# Designing a minibinder against a sigma-70 family factor

The target was a sigma-70 family RNA polymerase sigma factor from Comamonadaceae, possibly a single domain of the full protein. Sigma factors direct bacterial RNA polymerase to promoters.

Target sequence: MARIDRIKKRLDNWALWKCRGDGGGLGFHTRNILAVDVWARGSYNGAMIPVFEQEAEETNQAVEWLKESRPQVFTTLQRIYLQDLGVNETARRYGVSKSTVCSHLEQADAAIDLWLQERTLEKERAQVKARAEAAALKRSFTT

Starting binder, 75 residues: SLEEARAALKAAYQKMSPRQRLFVRLAVRVTKSYMEERPGGSSPSDREMLEVWARAVAASKGLDEEAAAESDDDQ

A model of the two together, with the target as the first chain:
């Protein structure tokens, strides 16, 4: 089955955020916004590097959940996205088939997509609840 | 020229650490997707892609300097 393109892009952004330094050994976490922020200042018309920090953080939470629930799939993600390995090199180096590596990536895509959908629904429920509580509070002041 | 710029970027890229090279590849991929997904966006031209590569390479150098310098005091 094919990869989920939306999740592939999220994982690229997540890997960039990790590589830039969320505290993962390079020390670039948020502090060297200058290197990425040079792109954001518009010196090249529209060609900015968007490191979407909130999106990357959400994706990281899904990946951390995946680490606990499907550790073999998580390990494949690390090899492909964080260790600069391709599918062929991952398969060869770690003694698994290419189809196994691809299956892990497809499983990761599906699992991350589901996790993000559930998080979106939970946020929406929380917003609806907060609006209802605010409205109820206002009514209590009019009496 | 474009060919001279390409050659300089290729040379710089080949001298990079594996982590720097990964950063550059990811930065280029993410930026290309961003450019294509904007309203009215299209695939970047060769000149636009060269500029994206140049900025990714420049940004990668700051990452290594930041790591070496920022071991403790950001206050």
């Amino acid at each position: 089955m094919a990869r989920i393109d939306r999740i592939k892009k999220r994982l690229d952004n997540w890997a960039l955020w990790k590589c830039r330094g969320d505290g993962g050994g390079l020390g670039f976490h948020t502090r060297n916004i200058l290197a990425v922020d040079v792109w954001a200042r518009g010196s090249y018309n529209g060609a900015m590097i968007p490191v979407f920090e909130q999106e990357a953080e959400e994706t990281n939470q899904a990946v951390e959940w995946l680490k606990e629930s499907r550790p073999q799939v998580f390990t494949t993600l690390q090899r492909i996205y964080l260790q600069d390995l391709g599918v062929n090199e991952t398969a060869r180096r770690y003694g698994v088939s290419k189809s196994t590596v691809c299956s892990h990536l497809e499983q990761a895509d599906a699992a991350i997509d589901l996790w993000l959908q559930e998080r979106t629904l939970e946020k929406e429920r929380a917003q609806v609840k907060a609006r209802a509580e605010a409205a109820a509070l206002k009514r209590s002041f009019t009496t | 020229s474009l060919e001279e710029a390409r050659a300089a970027l290729k040379a710089a890229y080949q001298k990079m650490s594996p982590r720097q090279r990964l950063f550059v590849r990811l930065a280029v991929r993410v930026t290309k997707s961003y450019m294509e997904e904007r309203p009215g966006g299209s695939s970047p031209s060769d000149r636009e892609m060269l500029e994206v590569w140049a900025r990714a390479v420049a940004a990668s150098k700051g990452l290594d300097e930041e790591a070496a310098a920022e071991s403790d005091d950001d206050q």

The site included a target helix bearing Lys9, Asp12, Ala15, Leu16 and Cys19, with Phe28, Trp39, Phe52, Leu82 and Asp84 extending the surface. The starting binder met it mainly through helix 2. All structures and outcomes here were computed, and none was tested experimentally. Each trial edited the best design so far, called the parent, and was compared with it.

## Trial 1: T31L/L63V

Under T31L/L63V, binding to the target was predicted to be better. In binder helix 2, Thr31 had rested on target Trp39, and the larger, nonpolar leucine also reached Pro50. Loop residue 63 left target Phe28 and, as valine, only grazed Cys19. The binder shifted, gaining a salt bridge from its Glu37 to target Arg31 and a hydrogen bond from its Arg55 to the Trp39 backbone. Neither edit could be credited alone, and both were carried forward.

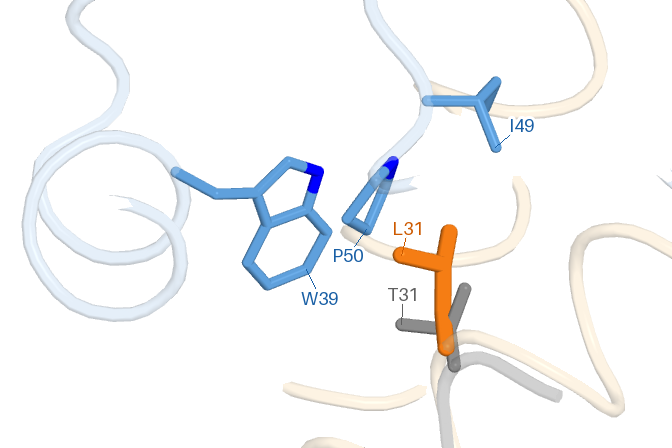
T31L beside target Trp39, Ile49 and Pro50, with the old binder laid onto the new pose, the old side chain gray, the new one orange and target residues blue. Throughout, dashed lines are the polar contacts of just the one model drawn; the text follows the consensus of the predictions, so the two can differ.

## Trial 2: A27L/A58I

A27L/A58I likely disfavored complex formation. In helix 2, Leu27 kept alanine's contact with target Leu16 and added Pro50, while position 58 in helix 3 made no lasting contact in either form. Binder Glu37 lost its packing against target Lys9. Extra bulk may have disturbed the fit, though either edit could have been responsible. The parent stayed.

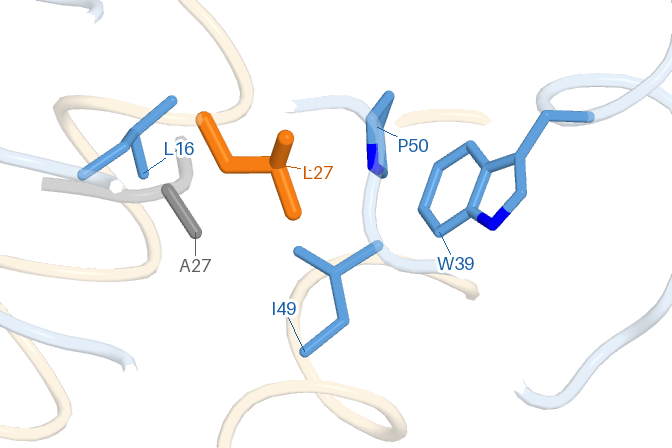
A27L among target Leu16, Trp39, Ile49 and Pro50.

## Trial 3: Y34E/V52I

With Y34E/V52I, predicted affinity fell sharply. Tyr34 in helix 2 had packed against target Phe52, whereas glutamate only brushed Pro50. Position 52 in binder helix 3 had no stable contact before or after. The binder moved, losing Leu31's contact with target Trp39 and both polar links gained in trial 1. Replacing an aromatic ring with a charge on a nonpolar surface was the likelier cause. Both edits were dropped.

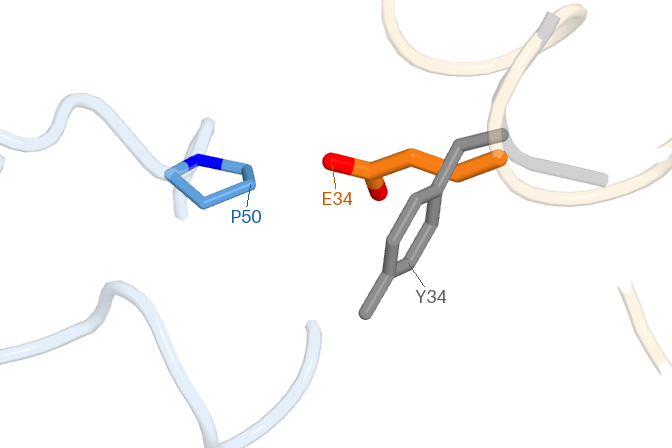
Y34E near target Pro50, with the old binder laid onto the new pose.

## Trial 4: R55Y

For the R55Y variant, computed affinity declined steeply. From helix 3, Arg55 had packed against target Trp39 and Gly42 and hydrogen-bonded to the Trp39 backbone. Tyrosine touched Trp39, Tyr44, Ala47, Met48 and Ile49, and bonded instead to the backbones of Gly46 and Met48. A wider set of contacts was therefore no guarantee of improvement. Arginine's flexible, positively charged side chain may have suited the backbone carbonyls here better, and it was retained.

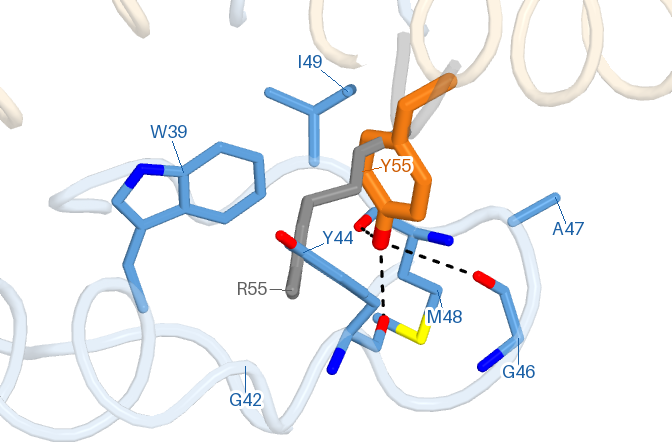
R55Y with target Trp39, Gly42, Tyr44 and Gly46 through Ile49.

## Trial 5: R55V/S71Q

Under R55V/S71Q, modelled binding was worse. Val55 packed against target Trp39 and Tyr44, but its side chain could not hydrogen-bond, and binder Glu37 also lost its bridge to target Arg31. Position 71 in helix 4 made no persistent contact either way. Although the edits were not separated, both replacements of Arg55 had now lost the bond to Trp39, suggesting that it mattered. The parent was kept.

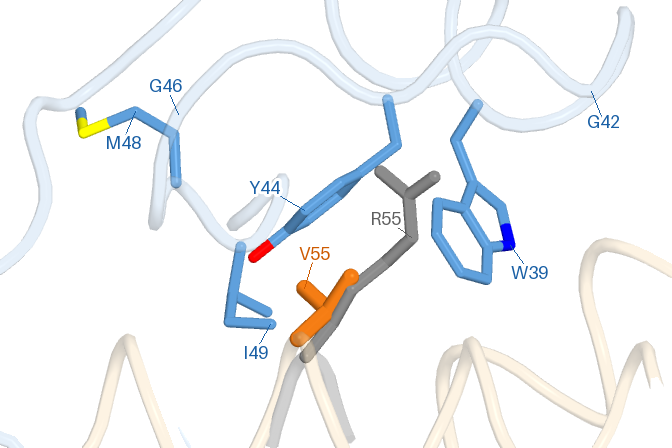
R55V with target Trp39, Gly42, Tyr44, Gly46, Met48 and Ile49.

## Trial 6: S33E

S33E likely favored complex formation. Ser33 in helix 2 had scarcely reached target Lys9, while the longer glutamate packed against it. Binder Tyr34 also gained a hydrogen bond to the backbone of target Ile33. Glutamate's reach, its preference for helices and its charge near lysine plausibly outweighed repulsion from nearby target Asp12. The edit was carried forward.

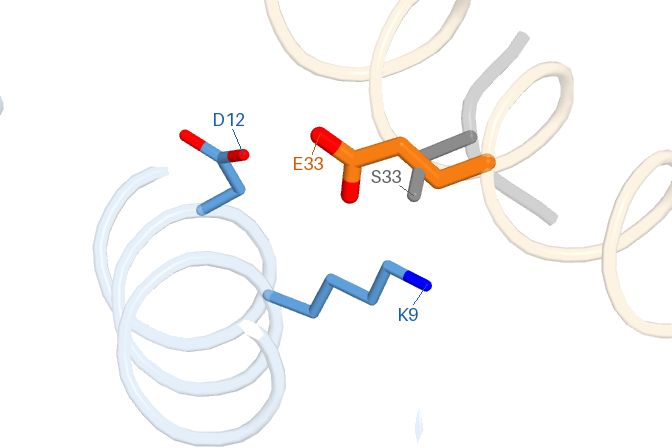
S33E beside target Lys9 and Asp12.

## Trial 7: E33G

With E33G, expected affinity decreased greatly. Glycine removed the like charge near target Asp12, but also the packing against Lys9. Binder Tyr34 lost its new hydrogen bond, and Ala27 lost contact with target Pro50. Because glycine also tends to destabilize helices, the series of glycine, serine and glutamate suggested a need for both reach and helical support. Glu33 stayed.

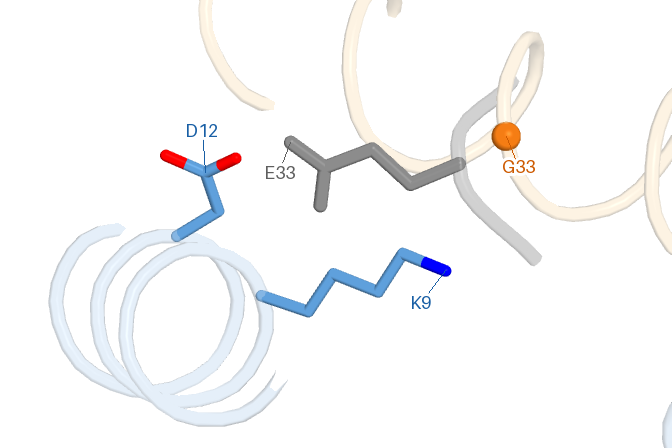
E33G beside target Lys9 and Asp12.

## Trial 8: A27L/V63D

For the A27L/V63D variant, predicted affinity dropped markedly. Ala27 had contacted target Leu16 and Pro50, but leucine kept only Leu16. In the binder loop, Asp63 traded faint contacts with target Cys19 and Arg20 for faint ones with Phe28, His29 and Asn32. The binder shifted, and its Leu31 lost Pro50 while Tyr34 lost its backbone bond. Crowding at 27 or the new charge at 63 could have contributed. Neither edit was kept.

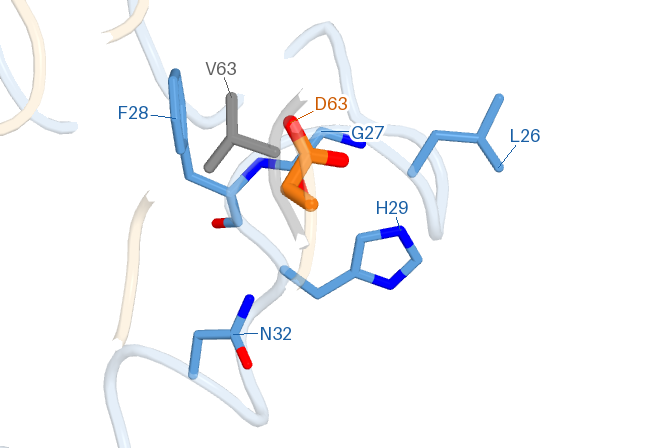
V63D with target Leu26 through His29 and Asn32, with the old binder laid onto the new pose.

## Trial 9: V30N/L31S

Under V30N/L31S, computed binding was better. In helix 2, Val30 had packed against target Asp12 and Leu16. Asparagine kept Leu16 and hydrogen-bonded to Asn13 and the Pro50 backbone, while Ser31 preserved leucine's contacts with Trp39 and Pro50. Binder Tyr34 gained packing on Trp39 and a bond to the Val36 backbone, although Glu33 lost contact with Lys9. The smaller serine may have made room for the tyrosine, but its contribution was not isolated. Both edits entered the parent.

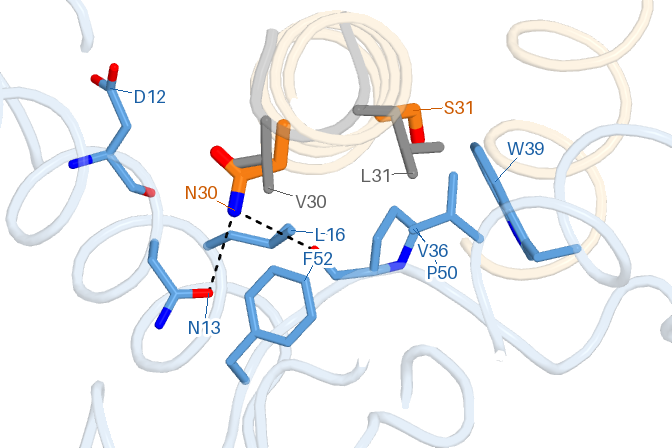
V30N/L31S among target Asp12, Asn13, Leu16, Val36, Trp39, Pro50 and Phe52.

## Trial 10: A59L/E70W

A59L/E70W likely disfavored complex formation strongly. Ala59 in helix 3 had sat against target Ile49, and Glu70 in helix 4 had lightly touched Lys18. The variant could not be placed reliably on the target, so its contacts were unknown. Either larger side chain might have obstructed the fit, and the parent stayed.

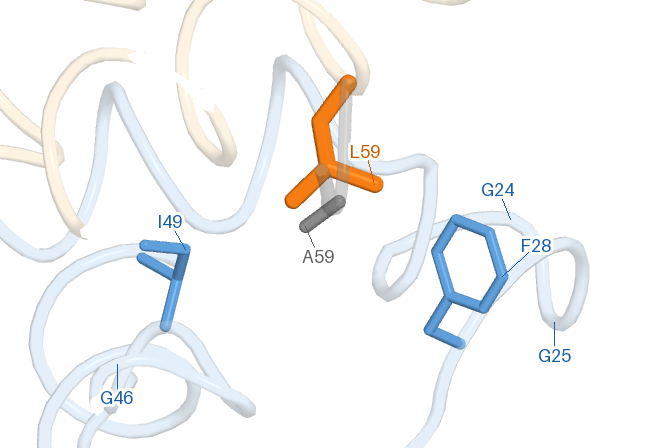
A59L with target Gly24, Gly25, Phe28, Gly46 and Ile49.

## Trial 11: E65P

With E65P, predicted affinity decreased. Neither residue at this helix 4 position made sustained target contact, yet the binder shifted. Its Asn30 exchanged bonds to target Asn13 and Pro50 for one to the Asp12 backbone, and its Phe23 left Gly24. Proline restricts the backbone and may have altered the helix, affecting the interface indirectly. Glu65 was retained.

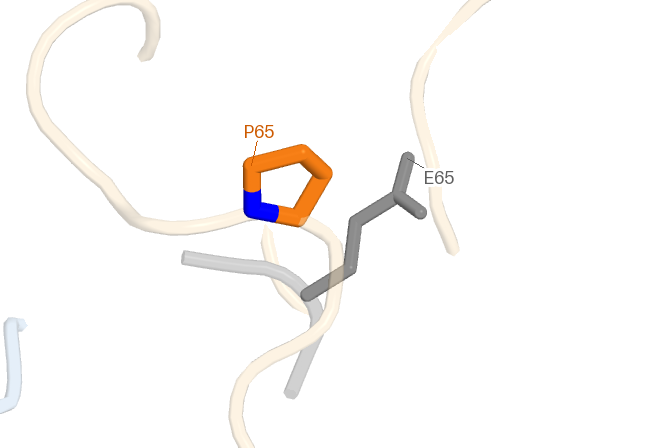
E65P, with no target residue close enough to be drawn.

## Trial 12: R19Y

For the R19Y variant, modelled affinity declined severely. Arg19 in binder helix 2 had packed against target Cys19 and hydrogen-bonded to the backbones of Lys18 and Cys19. With tyrosine, no trustworthy binding arrangement emerged. Arginine can donate hydrogen bonds to neighboring carbonyls near a helix end, a role that a rigid phenol probably could not fill. Arg19 stayed.

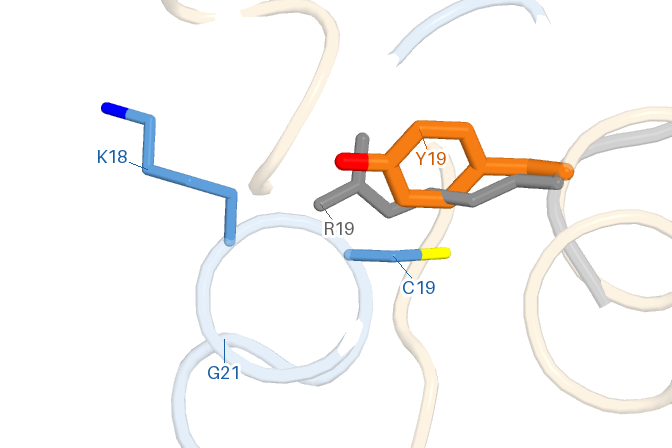
R19Y near target Lys18, Cys19 and Gly21, with the variant laid onto the parent's pose.

## Trial 13: L26Y/N30E

Under L26Y/N30E, binding was predicted to be much worse. In helix 2, Leu26 had packed against target Ala15 and Leu16, and Asn30 had bonded to Asn13 and Pro50. The variant's position on the target was too uncertain to assign contacts. Tyrosine may have been too bulky, or glutamate may have been repelled by target Asp12. Both edits were discarded.

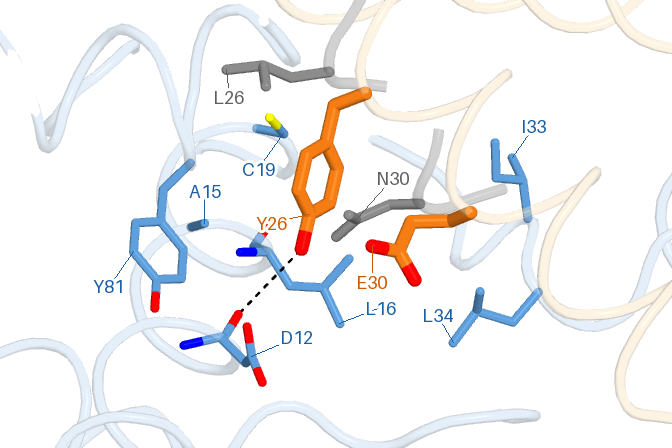
L26Y/N30E with target Asp12, Ala15, Leu16, Cys19, Ile33, Leu34 and Tyr81.

## Trial 14: L26R/E51Q

L26R/E51Q likely disfavored complex formation by a wide margin. The binder adopted a different pose, in which Arg26 left target Ala15 and Leu16, formed salt bridges with Asp12 and Asp84, packed against Tyr81 and bonded to the Ile80 backbone. Position 51 in helix 3 had no regular contact in either design. The new polar links apparently could not replace leucine's nonpolar fit, though E51Q was not tested separately. The parent stayed.

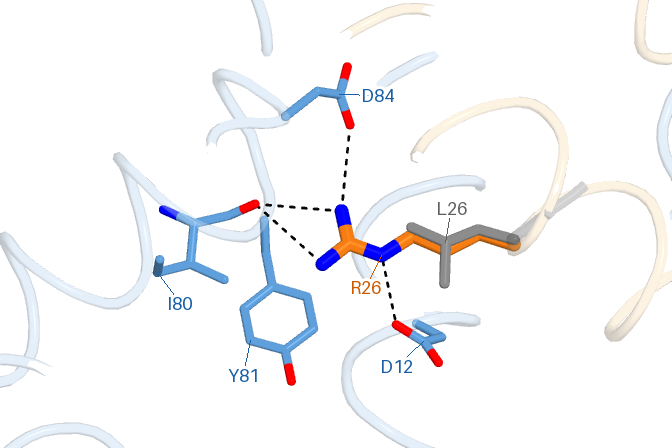
L26R with target Asp12, Ile80, Tyr81 and Asp84, with the old binder laid onto the new pose.

## Trial 15: N30V/L50V

With N30V/L50V, expected affinity increased. Restoring valine at 30 gave up the hydrogen bonds to target Asn13 and Pro50 and returned to packing against Asp12 and Leu16. Position 50 in binder helix 3 made no lasting contact as either residue, so contacts did not explain any role it had. Asparagine's bonds were evidently dispensable in this background. Both edits were carried forward.

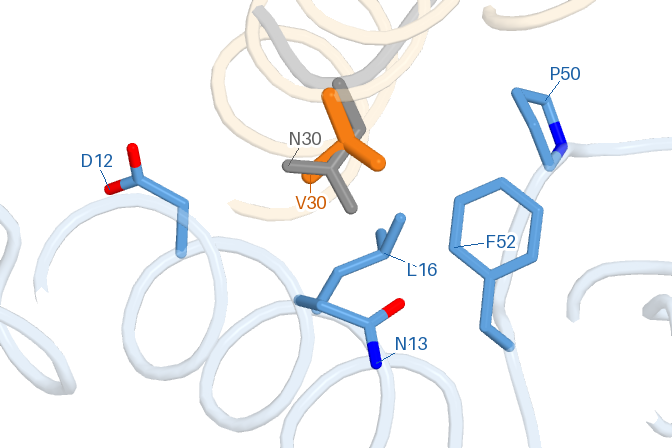
N30V among target Asp12, Asn13, Leu16, Pro50 and Phe52.

## Trial 16: F23R/A27L

For the F23R/A27L variant, computed affinity declined sharply. In helix 2, Phe23 had packed against target Leu16, Arg20 and Gly24, with Ala27 also against Leu16. The variant had no dependable docked structure. A positive charge near target Arg20, loss of the ring or crowding at 27 could each have contributed. Neither edit was kept.

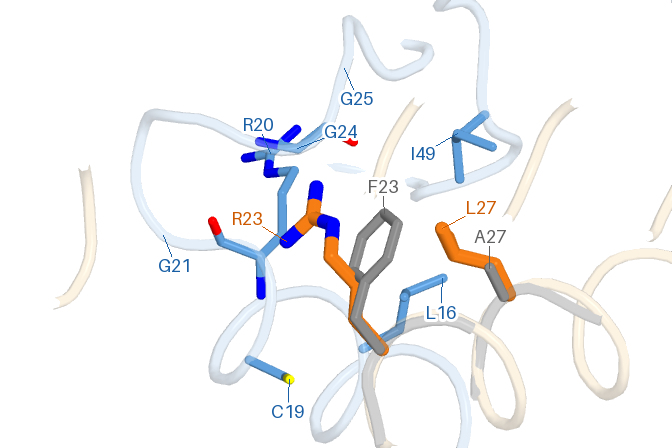
F23R/A27L with target Leu16, Cys19, Arg20, Gly21, Gly24, Gly25 and Ile49, with the variant laid onto the parent's pose.

## Trial 17: V63L

Under V63L, predicted binding was essentially unaffected. Both loop residues only skimmed the target around Cys19 and Gly24. Binder Phe23 gained packing on Cys19 as Arg19 lost it, and Glu66 reached target Gly23. This peripheral position seemed to tolerate either aliphatic side chain, and Val63 stayed.

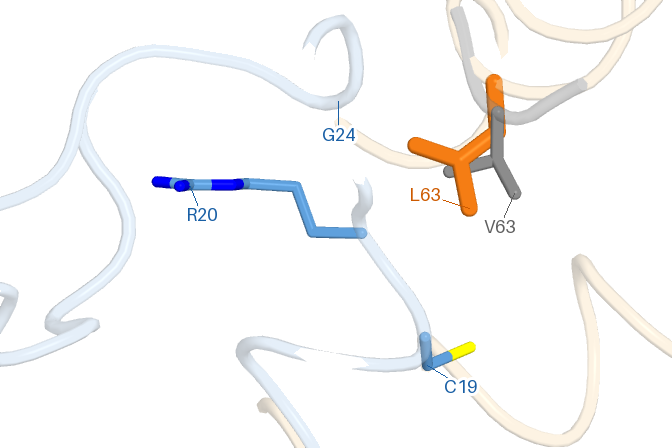
V63L near target Cys19, Arg20 and Gly24.

## The final design

The best design came from trial 15 and differed from the start by T31S/S33E/L50V/L63V. Its predicted binding was far better than the starting binder's, and its interface was modelled with confidence.

Final sequence: SLEEARAALKAAYQKMSPRQRLFVRLAVRVSKEYMEERPGGSSPSDREMVEVWARAVAASKGVDEEAAAESDDDQ

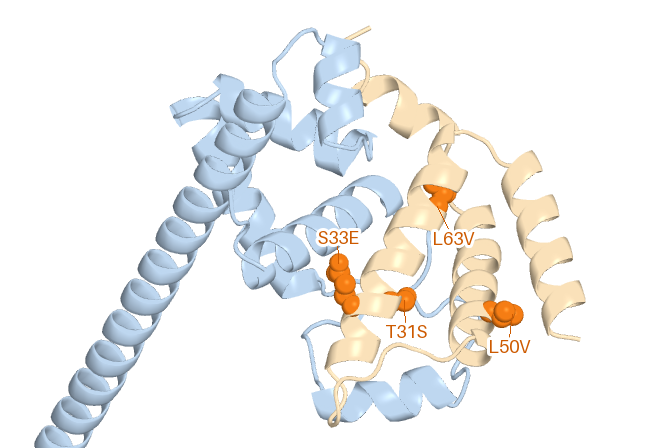
The final complex, with the target pale blue, the binder pale orange and side chains that differ from the start as orange spheres.

## What this target wants from a binder

The predictions favored a nonpolar face on binder helix 2, with Phe23, Leu26, Ala27 and Val30 gathered around target Leu16. Small Ser31 and aromatic Tyr34 met target Trp39 and Pro50, while Ala59 in helix 3 rested against Ile49. Much of the support for these choices came from paired edits.

Single edits gave clearer evidence for binder Arg19 and Arg55, which hydrogen-bonded to the target backbone, and for Glu33 beside target Lys9. Salt bridges completed the modelled interface, though they were not tested directly: binder Arg25 with target Asp84, Arg29 with Asp12 and Asp84, and Glu37 with Arg31.

The predictions argued against tyrosine at 19 or 55, glycine at 33 and proline at 65. More tentatively, they disfavored added bulk at 26, 27 or 59 and charge at 23, 26, 30, 34 or 63. Extra contacts alone did not reliably improve a design, and variants that lost the packing around target Leu16 or the bond to the Trp39 backbone fared worse.